# Reading side-chain changes in a minibinder

The target is a DUF2000 domain-containing protein.

Target sequence: MTIAPGDPQPPSDPPLKVVLVVRDGLPTNQAVNAATVLGASIGTRLGLPLGPEAVDATGTRYHGIVTTPVPILTTDAGELTRLHRLAGEREQLTVLCLTETARRARTYEAYLADLAATTESDADLVGMIVAGPRNQVTKLTKRLPLLA

Starting binder sequence: SEEFESEGEKIFYNGVKKHPEVFKEIAKRLYPDADEMSLEEIGKMFEDELRQYGVNLFISVLPTKEQAQVFLSFLEENGGTNSAAKLRDYINQ

Modelled complex:
């Protein structure tokens, strides 16, 4: 799927960018859990493509994995809440979040009940994932550091 | 480890100013609004994309070998050693 050298390559689909942002200072297990839950959720929500089967030098075969890169950035809790709100205002963006309420809940039903009693400021975002047009996602996430 | 670090904004802006048509052509392949962006904005977005996605993002959209060579020279001149190595390998295949 290539065009002649030197021609501008029009996007055949809008260039997709997917970025995950976790709250800084999380214990490793919580950051990993947040990335796992949000990654699975965005992959299901958007139908992100899987690559083909891989074969190593000894002939061992591995199931294909998602082909969309998802950088993991970090920021503080206040900025995370601000980014979630701003991203939610954009019609072309898909925004998912993991709250402390969701992280601690034993069941999804309990999560819904507990969240209904929680204000936005008290929800304490653990992380968020945003997907959409590359320029819009870049503007929201510029200058955020990669998770160390 | 992290290329460019605290001087990246200045470095990318100066690179874009030196070769505006090359950087703008690459930007058009990633950003629908590239024609409306200032050179400074283009530089900032290049810096963020390189940091977040690596040079492989740009390899996926490079327009011509001549333009790729300009980007490679920019990386080489400005301490983008890991990114330059990957791009050089691509150009030479």
């Amino acid at each position: 799927m290539t065009i002649a050298p030197g021609d501008p390559q029009p996007p055949s689909d809008p260039p997709l960018k997917v970025v995950l942002v976790v709250r800084d200072g999380l214990p490793t297990n919580q950051a990993v859990n947040a990335a796992t839950v949000l990654g699975a959720s965005i992959g299901t929500r958007l139908g992100l493509p899987l690559g083909p089967e891989a074969v190593d030098a000894t002939g061992t075969r591995y199931h294909g994995i998602v082909t969309t890169p998802v950088p993991i950035l970090t920021t503080d809790a206040g900025e995370l809440t601000r980014l979630h709100r701003l991203a939610g205002e954009r019609e072309q963006l898909t925004v998912l979040c993991l709250t402390e309420t969701a992280r601690r809940a034993r069941t999804y039903e309990a999560y819904l009940a507990d969240l209904a009693a929680t204000t936005e400021s008290d929800a304490d975002l653990v992380g968020m994932i945003v997907a959409g047009p590359r320029n819009q996602v870049t503007k929201l996430t510029k200058r955020l550091p990669l998770l160390a | 480890s992290e290329e460019f670090e605290s001087e990246g904004e200045k470095i990318f802006y100066n690179g874009v100013k030196k070769h505006p048509e090359v950087f703008k052509e690459i930007a058009k392949r990633l950003y629908p609004d590239a024609d409306e962006m200032s050179l400074e904005e283009i530089g900032k977005m290049f810096e963020d994309e390189l940091r977040q996605y690596g040079v492989n993002l740009f390899i996926s959209v490079l327009p011509t070998k001549e333009q790729a060579q300009v980007f490679l020279s920019f990386l080489e001149e400005n301490g983008g050693t890991n990114s330059a190595a990957k791009l050089r390998d691509y150009i030479n295949q």

All structures and outcomes here are computed predictions, with no experimental measurements behind them.

## 1. E25F+D33T+L57Y

Binder D33 hydrogen-bonds to target N135 and pairs with K139, binder L57 rests against target R134, and E25 has no stable partner. Is E25F+D33T+L57Y expected to keep, gain or lose binding?

It is expected to lose a great deal. No reliable bound arrangement emerges, so the cause cannot be traced to one change. The start remains the parent sequence.

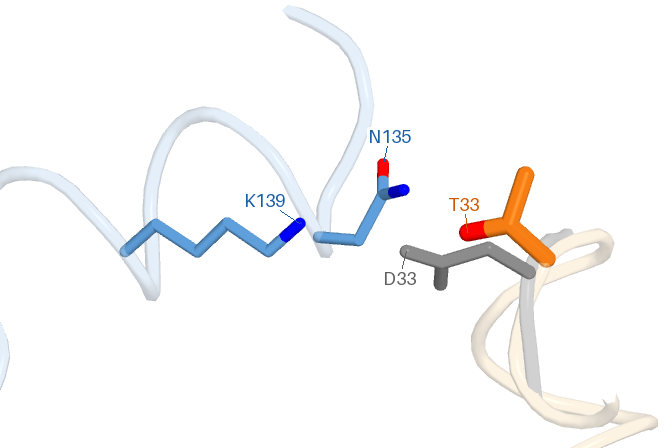
D33T overlaid on the earlier pose, with the old side chain gray, the new one orange, and target N135 and K139 blue. These views use one predicted model apiece and draw its polar contacts as dashes; the description keeps to bonds found in a majority of the models.

## 2. D48A

In the binder's third helix, D48 touches target K142 and holds R143 through a salt bridge and a backbone hydrogen bond. Does D48A enhance predicted binding?

Yes, greatly. A48 still touches K142, as binder K44 now does, and binder E9 replaces E47 in pairing with target R143. A small, neutral side chain may let these neighbors settle more favorably. This design becomes the parent sequence.

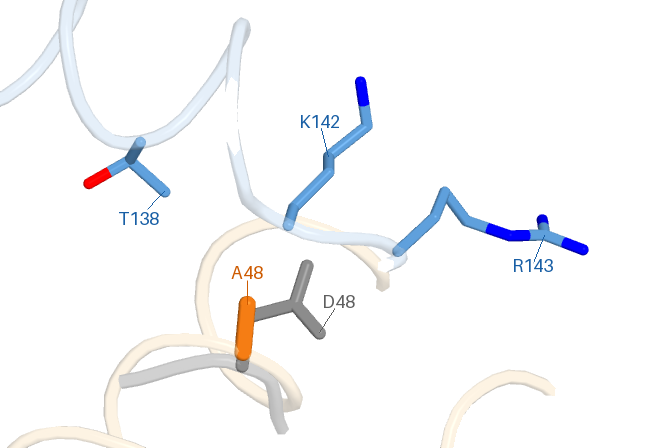
D48A beside target T138, K142 and R143.

## 3. E9K

Binder E9, in the first helix, lies against target R143 in a salt bridge. Is predicted binding lower or higher after E9K?

Much lower, and the binder can no longer be placed with confidence. Lysine probably repels the arginine that glutamate attracts. E9 stays.

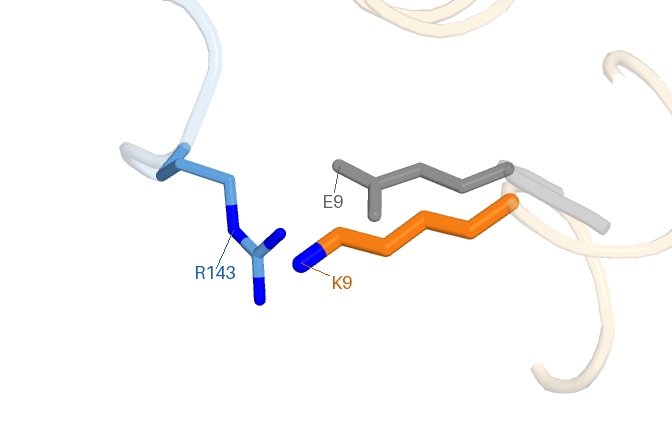
E9K overlaid on the earlier pose, near target R143.

## 4. L30N+R51L

Binder L30 leans on target R134, while binder R51 hydrogen-bonds to the target backbone at K142 and L144 and touches L146. Would you rate L30N+R51L positive, negative or null for predicted affinity?

Strongly negative, most likely. N30 adds a hydrogen bond to R134, but L51 only grazes L146. Leucine cannot donate arginine's hydrogen bonds, which may matter, although the two changes are not separated. Neither is kept.

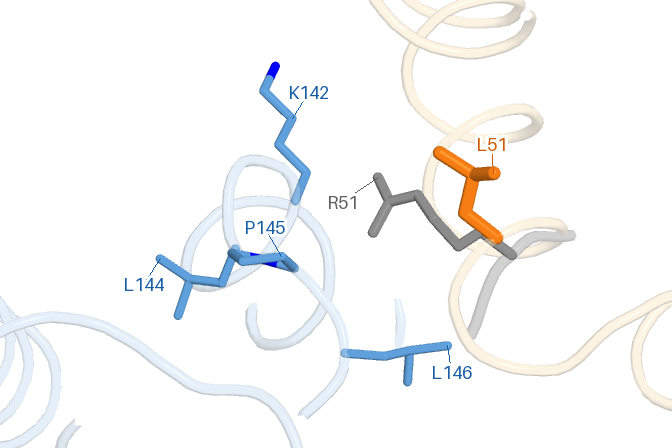
R51L beside target K142, L144, P145 and L146.

## 5. L57I

Binder L57, in the fourth helix, sits against target R134. Should we expect L57I to keep, gain or lose binding?

It is predicted to lose binding. I57 still meets R134, but binder E9 lets go of target R143. Branching nearer the backbone may subtly alter how the helix sits. L57 stays.

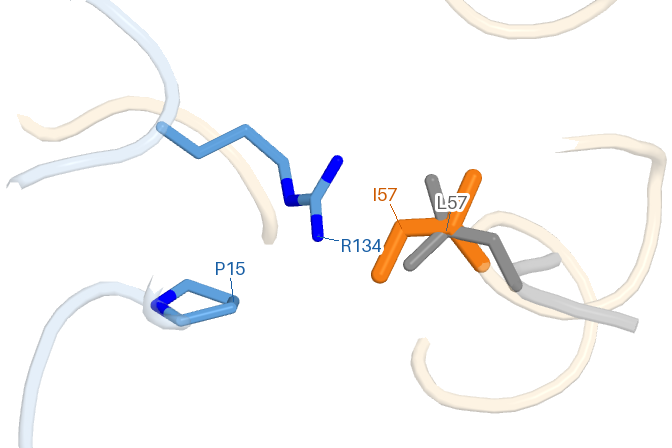
L57I beside target P15 and R134.

## 6. M45H

From the third helix, binder M45 nestles against target N135, T138 and K139. Is modelled binding enhanced by M45H?

No, it is sharply diminished. H45 misses N135, the binder shifts, and its E9 and K44 lose their contacts. A rigid, polar ring probably follows this surface less well than flexible methionine. The change is dropped.

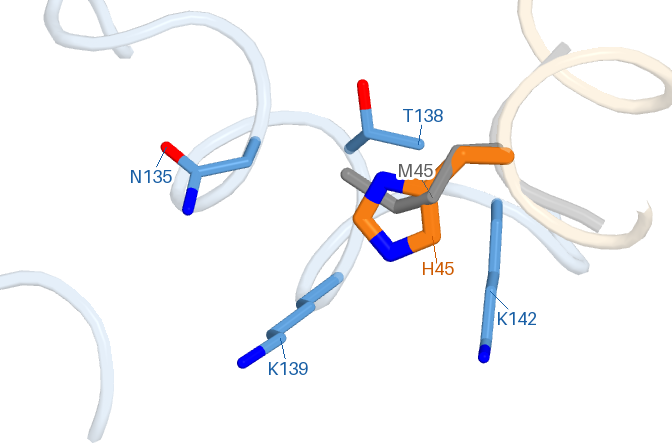
M45H among target N135, T138, K139 and K142.

## 7. Y53E

Binder Y53 touches target K17, P69, P71 and R134 and hydrogen-bonds to the backbone of V18 and P69. Does Y53E leave computed binding lower or higher?

Higher. E53 stays against P71 and forms salt bridges with K17 and R134. Matching this patch's positive charge seems worth more than the ring's broader contact. This design is the new parent sequence.

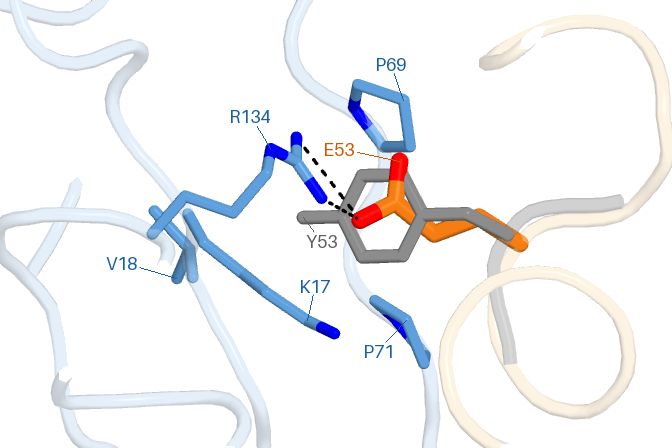
Y53E among target K17, V18, P69, P71 and R134.

## 8. F4P+E40R

Neither F4, near the binder's N-terminus, nor E40, in its third helix, holds the target steadily. Is F4P+E40R positive, negative or null for predicted affinity?

Null, most likely. The P4 backbone hydrogen-bonds to target R143, R40 finds no partner, and binder R51 slips off target L146. These small differences may cancel. The parent sequence stands.

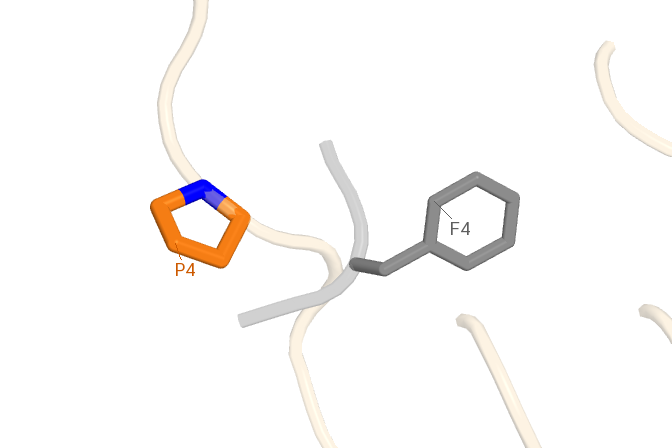
F4P, with no target residue close enough to draw.

## 9. K44I+P63E

Binder K44 lies against target K142, while P63, in a binder loop, has no lasting contact. Is K44I+P63E likely to keep, gain or lose binding?

A gain is predicted. I44 keeps the K142 contact and E63 stays free. Binder E3 and E5 now engage target R143, though E53 loses its bridge to target K17. Removing a positive charge beside K142 could help, but neither change is tested alone. Both are carried forward.

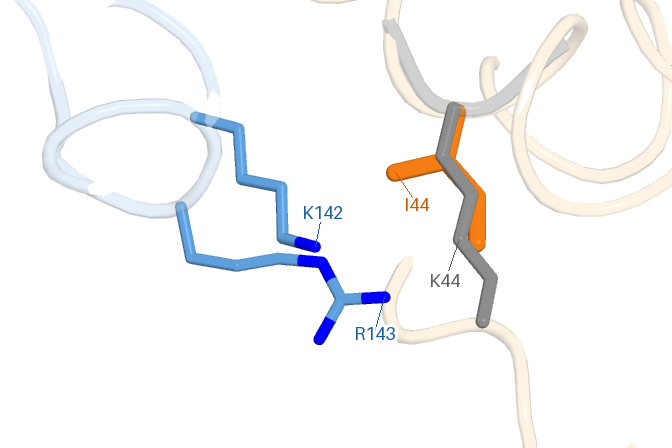
K44I beside target K142 and R143.

## 10. G80Y

G80 occupies a binder loop without a regular target partner. Does G80Y enhance predicted binding?

No, it is essentially unaltered. Y80 also finds no partner, so the ring presumably adds nothing to the interface. The parent sequence is unchanged.

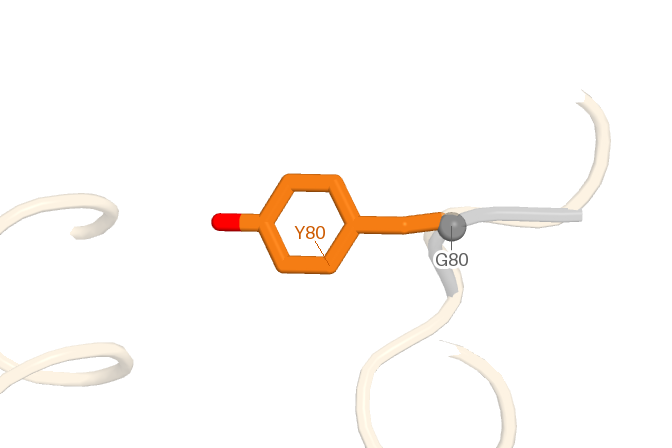
G80Y, with the old binder overlaid on the new pose and no target residue near enough to draw.

## 11. F4P

Binder F4 still has no steady hold on the target. Is computed binding lower or higher after F4P alone?

Neither; it is essentially the same. P4 brushes target R143, and binder E2 and E53 gain salt bridges to target K142 and K17, respectively. Such pairs may earn little when water competes for the charges. The change is not adopted.

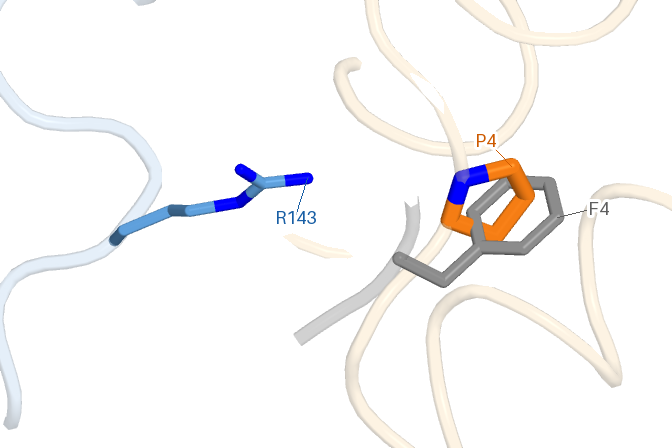
F4P near target R143, with the old binder overlaid on the new pose.

## 12. R51M+L57P

Binder R51 hydrogen-bonds to the backbone of target K142 and L144, and binder L57 meets target R134. How would you rate R51M+L57P for predicted affinity: positive, negative or null?

Negative, most likely. M51 gives up those bonds and only skims target L146, while P57 still touches R134. The missing bonds, proline's strain on a helix, or both could be responsible. Both changes are dropped.

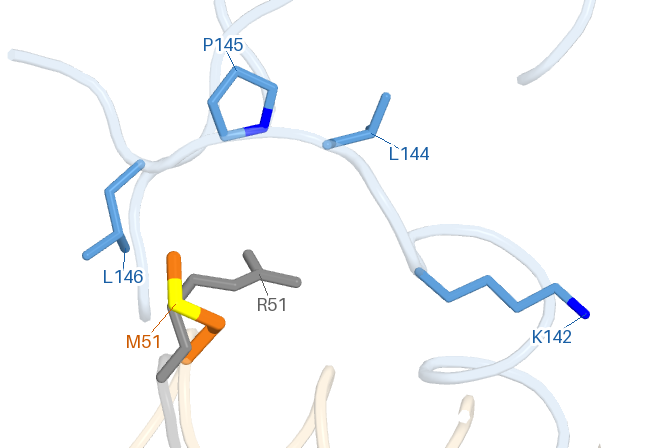
R51M beside target K142, L144, P145 and L146.

## 13. M45H+A48D+Q52Y

Binder M45 contacts target N135, T138 and K139, and A48 meets target K142. Binder Q52 rests on target P71 and L73, hydrogen-bonding to K17 and the T141 backbone. Would you expect M45H+A48D+Q52Y to keep, gain or lose binding?

The prediction is a large loss. H45 retains only T138, D48 pairs with K17, and Y52 trades glutamine's hydrogen bonds for one to the target L144 backbone. Designs 2 and 6 already count against D48 and H45, so the effect of Y52 is unclear. None is kept.

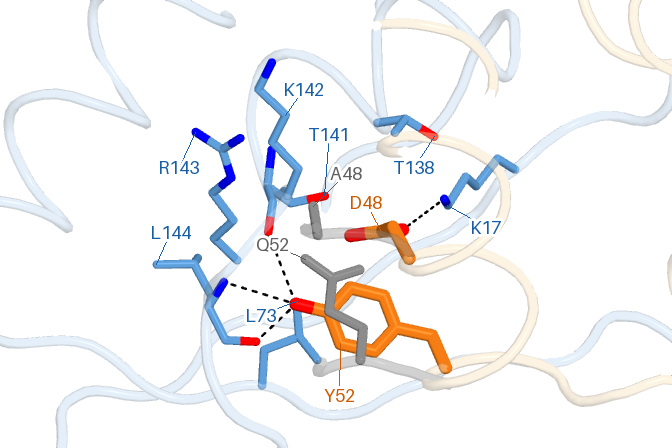
Q52Y+A48D among target K17, L73, T138, T141, K142 and L144.

## 14. F4P+S60L+G80Y

Binder S60, in the fourth helix, has no consistent target contact, and neither do F4 and G80. Is modelled binding enhanced by F4P+S60L+G80Y?

Yes, it is. L60 settles against target P14, joined by binder L57 and V61, while P4 grazes target R143 and Y80 stays free. F4P and G80Y each do little alone, which suggests that the new hydrophobic patch matters, although S60L is not tested singly. All three enter the parent sequence.

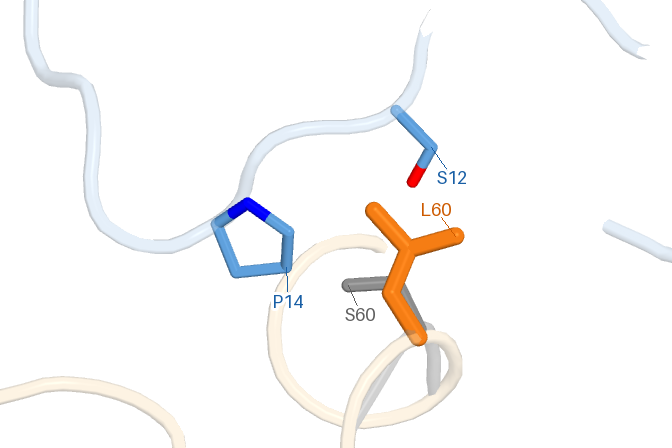
S60L near target S12 and P14, with the old binder overlaid on the new pose.

## 15. D33L+L60F

Binder loop residue D33 bonds to target N135 and K139, and binder L60 covers target P14. After D33L+L60F, is predicted binding lower or higher?

Lower. L33 loses both partners, and F60 lies against target P10 and P11 instead of P14. Either the lost polar contacts or the bulkier ring could explain it. The parent sequence stands.

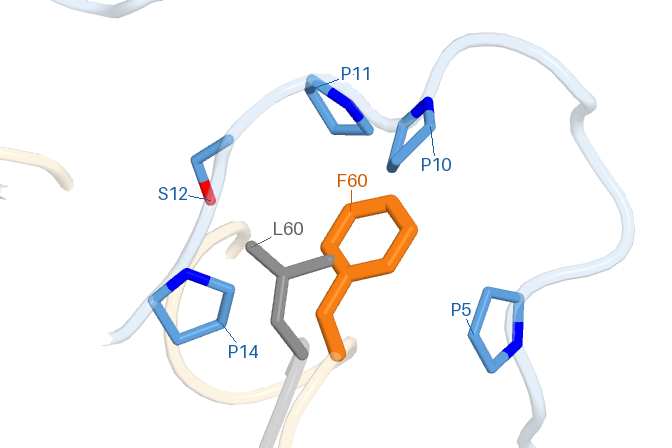
L60F near target P10, P11 and P14.

## 16. D33N

Binder D33 offers target N135 a hydrogen bond and K139 a salt bridge. Would you call D33N positive, negative or null for predicted affinity?

Null, most likely. N33 preserves the N135 bond, while target K139 loses its bridges to binder positions 33 and 41. Charge therefore seems dispensable here if the hydrogen bond survives. D33 stays.

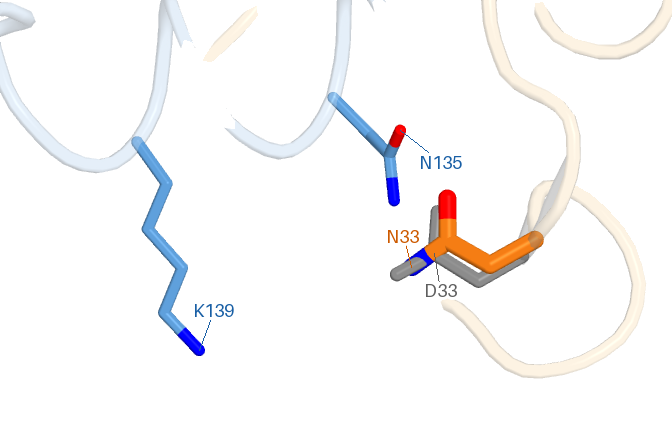
D33N beside target N135 and K139.

## What this target wants from a binder

The best overall is design 14, F4P+K44I+D48A+Y53E+S60L+P63E+G80Y, which is predicted to bind far better than the start.

Its sequence: SEEPESEGEKIFYNGVKKHPEVFKEIAKRLYPDADEMSLEEIGIMFEAELRQEGVNLFILVLETKEQAQVFLSFLEENGYTNSAAKLRDYINQ

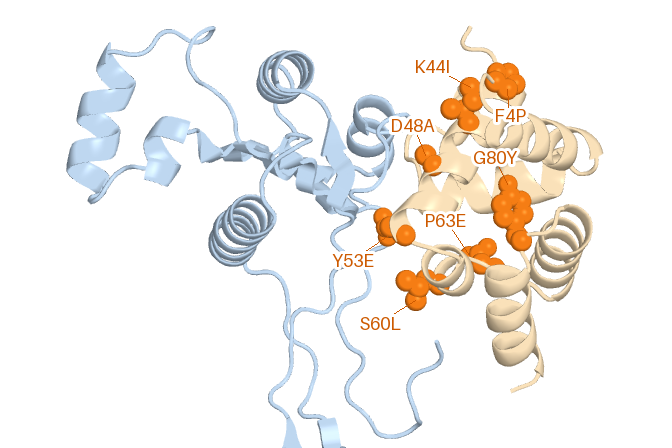
The final complex, with the target pale blue, the binder pale orange, and side chains that differ from the start as orange spheres.

The predictions favor well-placed acids facing this basic surface. Binder E5 and E9 pair with target R143, E49 with target K17 and R134, and E53 with target R134. Placement matters, since alanine outperforms aspartate at binder position 48.

The binder's third helix carries much of the modelled interface. The favored side chains there include flexible, nonpolar M45, the hydrogen-bond donors R51 and Q52 facing the target backbone, and possibly uncharged I44. Elsewhere on the binder, the predictions favor a hydrogen-bonding aspartate or asparagine at 33, and aliphatic L57, L60 and V61 around target P14.

They disfavor lysine at binder position 9, histidine at 45 and isoleucine at 57. Nonpolar replacements at 33 or 51, proline or tyrosine at 57, and phenylalanine at 60 also look risky, though that evidence comes only from combined changes.